Student: The target is a DUF47 family protein from Thermofilum, with the sequence MAASTLLEKLEQVIPGFHGYRQRALLREDDALVRGRVASMLDSAKGRVERMIVVMRKKNIGAALRLDDLRLELIKASQMLKHAKRDGPFEKGEVDERVLEELLKCDYDLVHLALRVVERVVNLSMSLEDREFMDKLNETINIVYELENCIKKREEIISVSKAV

The starting minibinder is GLTPALRRQRRRWRRLDRLLAQFDRAAERFFQAILRLLDVDPDDEEELEEAEEEVERQERPARRLARQIRRAIAEVPE

This is the structural model for those sequences.
């Protein structure tokens, strides 16, 4: 996907995003992406916490698995919030190819977060136990994919300038 | 000044936020109905039936909003 197309798509889902087009604003764009995704994950976590209160009385096995999802959402959110920025990226000393790779990664990250939001909202307490558990396990797998995307993002930023 | 494209983007995100807030309120009513059903004396058949009907009643708006949220998220550009 061309970088200009990725930028147009990201600007539609991250208000205020400059697309890493202004090197003086790379820090702000990075924080905006991380903040937006972390906010979506924190909200999904809150919904999962409410589900656990109910499910604890109905099906303890499902409640324990929901707690696994809650913990993965916390982990992913904390990975975004505590990302360290101490290198060339903060100074705008970044190759244009790295910025394009970062845009691709941000697109994947935002879409994975939206998938998590949708799956949690549609994880209904009225589903049969087998279907509930299947959908819950699928949701946890999406959070694992999101965590891997966060790690890839950090790798892109940490090696943004080879010296 | 926002451009027409940026105004459409802001409206789309505002709609998703509103749907999520509405879902949270509907989901809470649904969850409270479930908790009440679980507390009903199973030997009180009338109260049990009323609680089951209330769960079904509160489920419908929560499910409707969940589908609307799914559609709104699918409308985010791919």
């Amino acid at each position: 996907m061309a970088a200009s197309t990725l930028l147009e798509k990201l600007e539609q889902v991250i208000p205020g995003f400059h697309g890493y087009r202004q090197r003086a604003l790379l820090r702000e764009d990075d924080a905006l992406v991380r903040g937006r995704v972390a906010s979506m994950l924190d909200s999904a976590k809150g919904r999962v916490e409410r589900m656990i209160v109910v499910m604890r009385k109905k099906n303890i096995g499902a409640a324990l698995r929901l707690d696994d999802l809650r913990l993965e959402l916390i982990k992913a959110s904390q990975m975004l919030k505590h990302a360290k920025r101490d290198g060339p990226f903060e100074k705008g000393e970044v190759d244009e190819r790295v910025l394009e790779e970062l845009l691709k990664c941000d697109y994947d990250l935002v879409h994975l977060a939206l998938r998590v939001v949708e799956r949690v909202v549609n994880l209904s307490m009225s589903l049969e136990d087998r279907e509930f558990m299947d959908k819950l396990n699928e949701t946890i797998n999406i959070v694992y994919e999101l965590e891997n995307c966060i790690k890839k993002r950090e790798e892109i930023i940490s090696v943004s300038k080879a010296v | 000044g926002l451009t027409p494209a940026l105004r459409r983007q802001r409206r789309r995100w505002r709609r998703l936020d509103r749907l999520l807030a509405q879902f949270d309120r509907a989901a809470e009513r649904f969850f409270q109905a479930i908790l009440r059903l679980l507390d009903v004396d199973p030997d009180d058949e009338e109260e049990l039936e009323e609680a089951e009907e209330e769960v079904e009643r509160q489920e419908r708006p929560a499910r409707r909003l969940a589908r609307q949220i799914r559609r709104a998220i699918a409308e985010v550009p791919e």

All structures and effects on binding here come from a prediction model, so they are plausible estimates rather than measurements.

What happens with F23Y+R63L+E78R in the binder?

Tutor: Phe23 rests on target Val121, Arg63 has no steady partner, and Glu78 only grazes target Lys9, Tyr107 and His111. The swaps are expected to help, and this mutant becomes the baseline. Tyr23 keeps the Val121 contact and adds a hydrogen bond to its backbone, Leu63 brushes target Ser124 and Ser126, and the Arg78 backbone bonds to Tyr107. Binder Asp39 also gains a salt bridge to target Lys57. The added polar contacts may explain the gain, but no single swap can take credit.

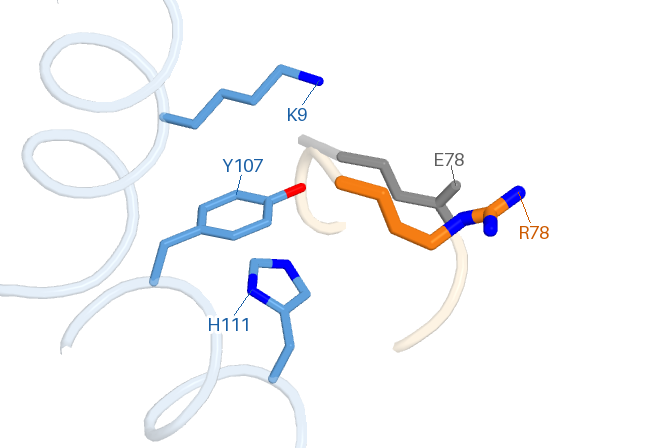
E78R near target Lys9, Tyr107 and His111, with the old side chain gray, the new one orange and target residues blue. Throughout, dashed lines are the polar contacts of just the one model drawn; the text counts only contacts that most of the models share.

Student: What about W13L+D24N+A66I+R78W?

Tutor: Trp13 lies against target Val13 and Leu114, Asp24 pairs with target Arg47, Ala66 meets target Val121 and Asn122, and Arg78 has its backbone bond. This set is predicted to be very damaging. No reliable bound arrangement emerges, so there are no new contacts to read. Shrinking the tryptophan, neutralizing the aspartate or crowding the alanine's site could each contribute.

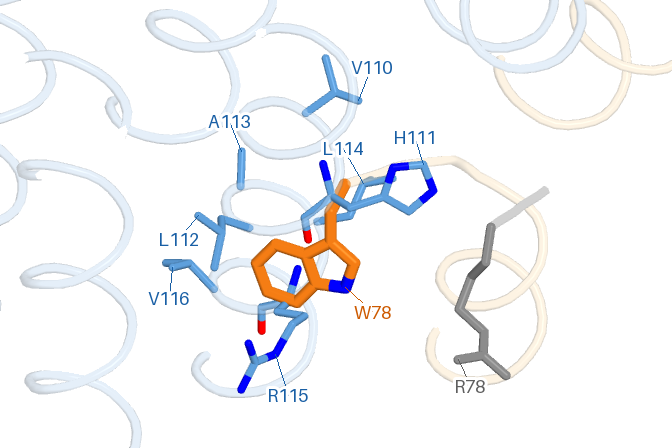
R78W overlaid on the baseline pose, beside target residues Val110 through Val116.

Student: And I34V alone?

Tutor: Ile34 touches target Val54 and Met125. The modelled interaction gets weaker, so isoleucine stays. Valine still reaches Val54 but loses Met125, as does binder Phe30. Isoleucine's extra carbon seems to hold this hydrophobic cluster together.

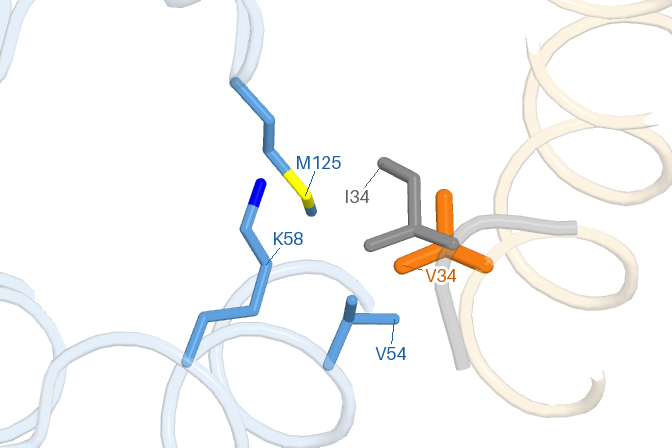
I34V with target Val54, Lys58 and Met125.

Student: What does restoring the starting residue with L63R do?

Tutor: Leu63 only skims target Ser124 and Ser126. The swap is predicted to be harmless, and the baseline keeps leucine. Arg63 finds no lasting partner, suggesting that this position contributes little in this setting.

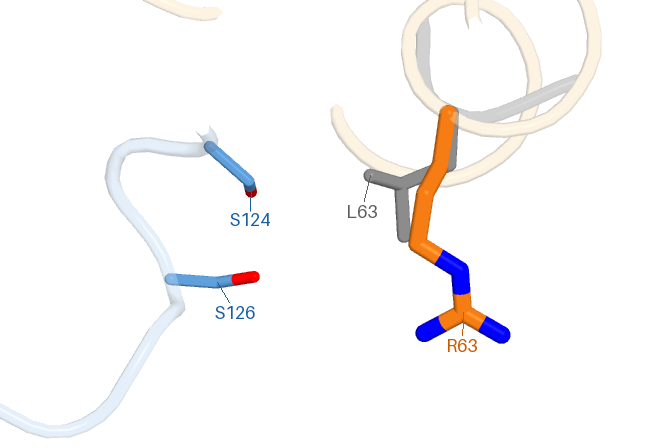
L63R beside target Ser124 and Ser126.

Student: How does Y23F+E28A+R78E fare?

Tutor: Tyr23 bonds to the backbone of target Val121, Glu28 forms a salt bridge with target Arg50, and the Arg78 backbone bonds to target Tyr107. The combination is expected to hurt badly, and the binder cannot be placed with confidence. Two swaps merely restore starting residues, which casts suspicion on losing Glu28's charge, though that swap is not isolated.

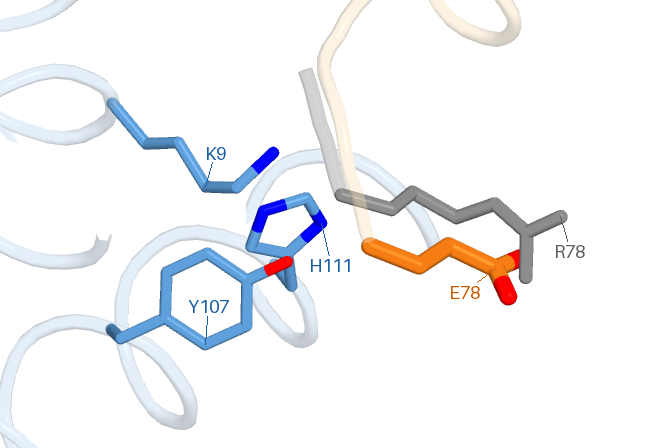
R78E with target Lys9, Tyr107 and His111.

Student: What of D24G+L35E+R78Q?

Tutor: Asp24 pairs with target Arg47, Leu35 leans on target Val54 and Lys57, and Arg78 bonds to target Tyr107. The modelled interaction gets far weaker, with no trustworthy pose. Glycine removes a charge and may loosen the helix, while glutamate would put a charge beside a hydrophobic valine. Either could be responsible.

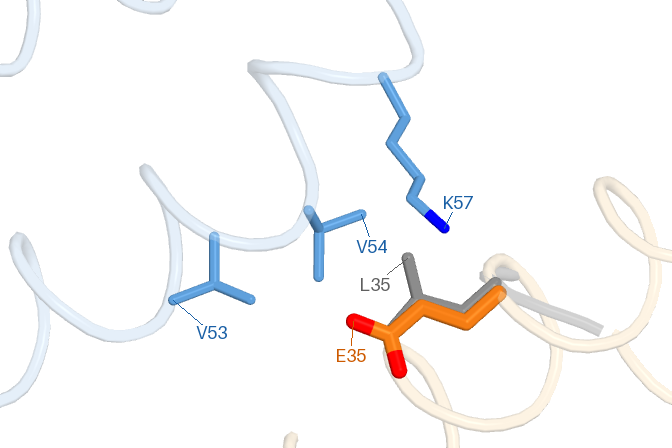
L35E overlaid on the baseline pose, near target Val53, Val54 and Lys57.

Student: Suppose the swaps are F30T+F31Q+L38D+P77N.

Tutor: Phe30 touches target Met125, and Phe31 spans target Arg50, Met51, Val54 and Met125. Leu38 lies along target Lys57 and Lys58, and the Pro77 backbone bonds to target His111. This mutant is predicted to be very harmful. Thr30 loses steady contact, Gln31 keeps only Arg50 and Val54, and Asn77 hardly reaches the target, although Asp38 gains a salt bridge to Lys57. Binder Leu20, Ile34 and Glu59 also lose contacts. Stripping the hydrophobic cover from Met125 is a plausible cause.

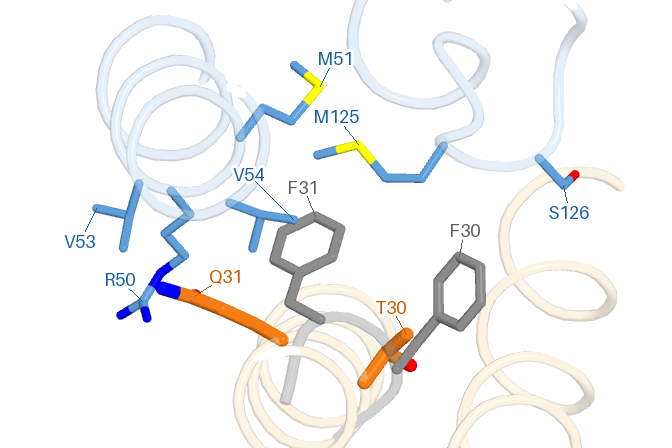
F31Q and F30T with target Arg50, Met51, Val54 and Met125.

Student: And Q9R+Y23F+F31E+L63R?

Tutor: Gln9 touches target Gln12, Tyr23 holds target Val121, Phe31 covers the patch around target Val54, and Leu63 is peripheral. Together the swaps are predicted to be tolerated, leaving the baseline unchanged. Arg9 forms a salt bridge with target Glu11, Phe23 meets target Arg47 and Val121, and Arg63 stays free. Glu31 pairs with target Arg50 while still touching Val54 and Met125, though binder Phe30 loses Met125. The new charge pairs may offset the lost packing.

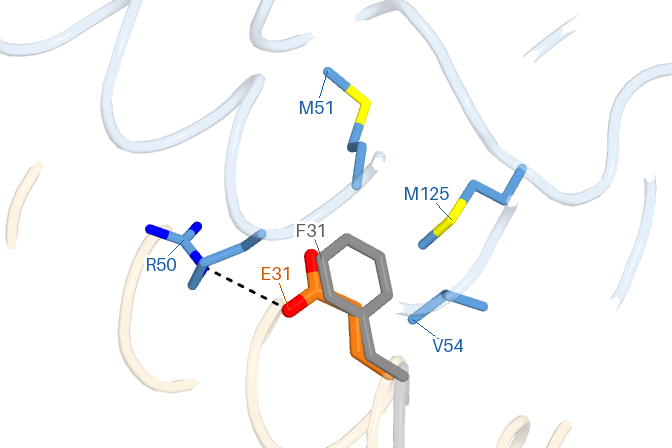
F31E among target Arg50, Met51, Val54 and Met125.

Student: What does Y23F do by itself?

Tutor: Tyr23 both presses against target Val121 and bonds to its backbone. The modelled interaction stays about level, and the baseline retains tyrosine. Phe23 keeps the packing without the hydrogen bond, and binder Asp39 loses its salt bridge to target Lys57. The hydroxyl therefore looks dispensable.

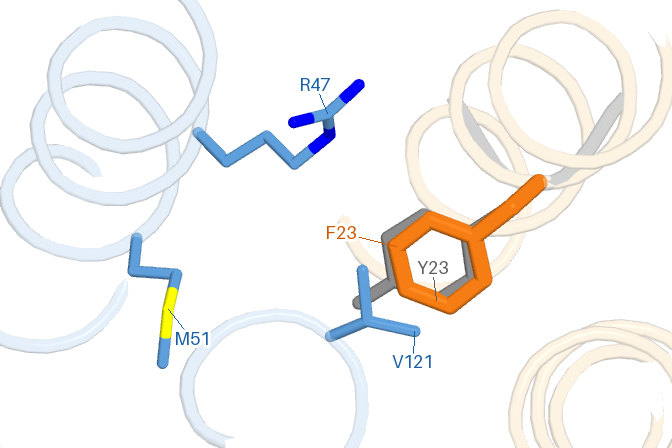
Y23F near target Arg47, Met51 and Val121.

Student: How about D24P?

Tutor: Asp24, within the first helix, makes a salt bridge with target Arg47. Proline is predicted to be severely damaging, and no convincing complex forms. It removes the charge and cannot donate the backbone hydrogen bond a helix needs, so the cause could be lost pairing, a distorted helix or both.

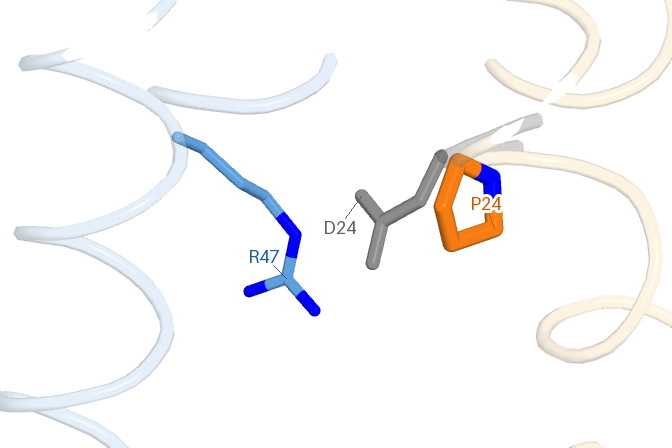
D24P overlaid on the baseline pose, facing target Arg47.

Student: What comes of Q9H+W13F+F30R+E59L?

Tutor: Gln9 meets target Gln12, Trp13 sits on target Val13 and Leu114, Phe30 touches target Met125, and Glu59 bonds to target Ser126. These swaps are expected to hurt greatly. The binder's placement is too uncertain for contacts to explain why. A smaller ring at 13 and a charge facing Met125 are reasonable suspects.

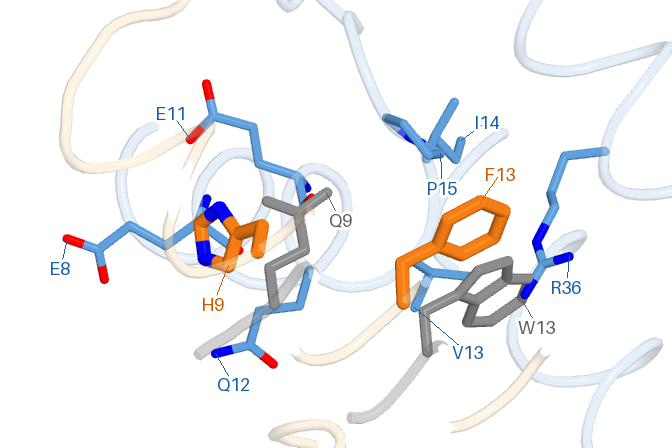
W13F and Q9H near target Gln12, Val13, Pro15 and Arg36.

Student: And Y23L+D39L+A66G+I73M?

Tutor: Tyr23 and Ala66 both contact target Val121, Asp39 pairs with target Lys57, and Ile73 nestles against target Leu114, Val117 and Glu118. The modelled interaction becomes much weaker, leaving no dependable structure to inspect. Reshaping several packing residues may spoil the fit against this target helix, and glycine may destabilize the binder's second helix.

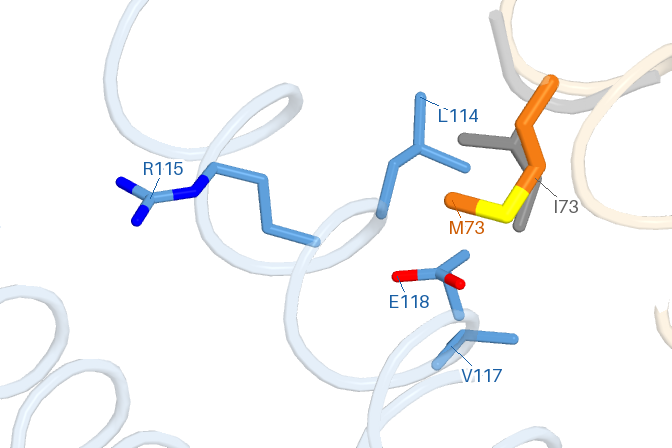
I73M overlaid on the baseline pose, with target Leu114, Arg115, Val117 and Glu118.

Student: What is the effect of P77L?

Tutor: Pro77, at the end of the second helix, bonds through its backbone to target His111. Leucine is predicted to be advantageous and joins the baseline. It packs against target His111 and Leu114, probably extending the hydrophobic interface. That appears to outweigh losing the backbone bonds from binder positions 77 and 78, along with Leu38's contact with target Lys58.

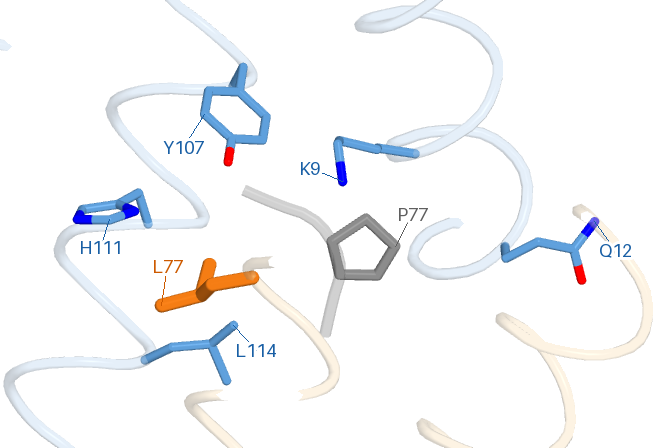
P77L beside target Tyr107, His111 and Leu114.

Student: Does R70K change anything?

Tutor: Arg70 lies against target Glu118 and Asn122, forming a salt bridge with the glutamate. The swap is predicted to be harmless, and is not carried forward from this mutant. Lys70 touches Glu118 without the bridge, so that pairing seems to matter little.

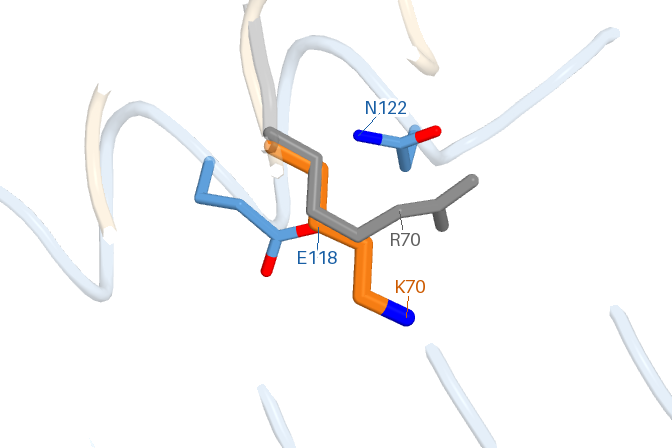
R70K with target Glu118 and Asn122.

Student: What about Y23F+L63R+R70K+V76I?

Tutor: Tyr23 holds target Val121, and Arg70 pairs with target Glu118. Leu63 just brushes target Ser124, as Val76 does target Lys9 and Leu114. The combination is predicted to be helpful and becomes the baseline. Phe23 now spreads across target Val121, Ser124 and Met125, while Arg63 lies on Met125 and bonds to its backbone. Lys70 touches Glu118, and Ile76 only grazes Leu114. Binder Trp13 gains target Arg36, Met40 and a bond to the Val13 backbone, although some contacts go, including Phe31's with target Met125.

The swaps at 23, 63 and 70 each look neutral alone, and V76I is not isolated. The gain may reflect a small resettling of the whole binder, since Ile76's own contacts don't explain it.

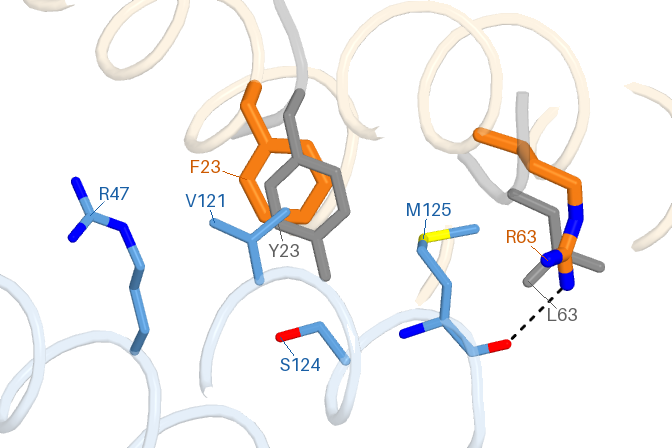
Y23F and L63R with target Arg47, Val121, Ser124 and Met125.

Student: How does F31M+L38Y+L77Q compare?

Tutor: Phe31 now contacts target Arg50, Met51, Val54, Ser124 and Leu127. Leu38 touches target Lys58, and Leu77 rests on target His111 and Leu114. The set is predicted to be tolerated, so the baseline stands. Met31 keeps all those partners except Leu127, Tyr38 reaches target Lys57 and Lys58, and Gln77 preserves the packing while bonding to the His111 backbone. Contacts elsewhere are both gained and lost. These side chains probably have enough length to cover much the same surfaces.

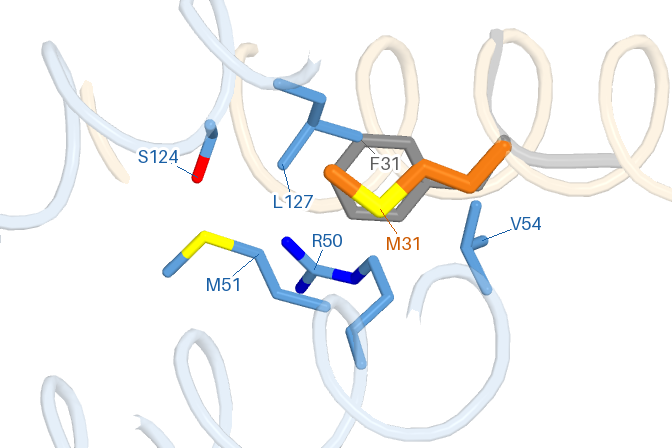
F31M among target Arg50, Met51, Val54, Ser124 and Leu127.

Student: Which design comes out best overall?

Tutor: The baseline produced by Y23F+L63R+R70K+V76I does, with the sequence GLTPALRRQRRRWRRLDRLLAQFDRAAERFFQAILRLLDVDPDDEEELEEAEEEVERQERPARRLARQIKRAIAEILR

Positions 23 and 63 are back to their starting residues, so the net change is R70K+V76I+P77L+E78R. Its modelled interaction is far stronger than the starting design's, and the interface is predicted with confidence.

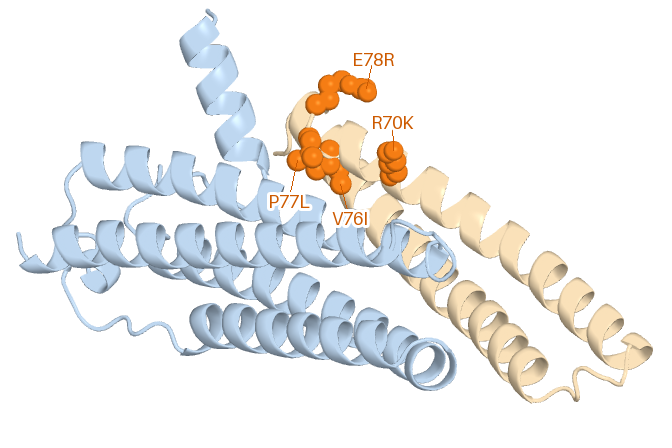
The whole final complex, with the target pale blue, the binder pale orange and side chains that differ from the start as orange spheres.

Student: What does this target want from a binder?

Tutor: The predictions favor two helices presenting a long hydrophobic face. Binder Trp13, Ile73 and Leu77 gather around target Leu114, while binder Leu20, Phe23 and Ile69 cover target Val117 and Val121. Binder Phe30, Phe31, Ile34 and Leu35 take the patch around target Val54 and Met125. Single swaps support isoleucine over valine at 34, leucine over proline at 77, and either phenylalanine or tyrosine at 23. In combinations, methionine or glutamate can serve at 31, and glutamine at 77.

They also favor acidic residues opposite the target's basic ones: binder Asp17 with target Arg36, Asp24 with target Arg47 and Arg50, and perhaps Glu28 near Arg50. The salt bridges from binder positions 39 and 70 look optional.

The predictions argue against proline at 24 and a shorter side chain at 34. Less certainly, because those swaps come in groups, they discourage glycine within the helices, shrinking Trp13, removing the acids at 24 and 28, and making several hydrophobic contact residues polar at once.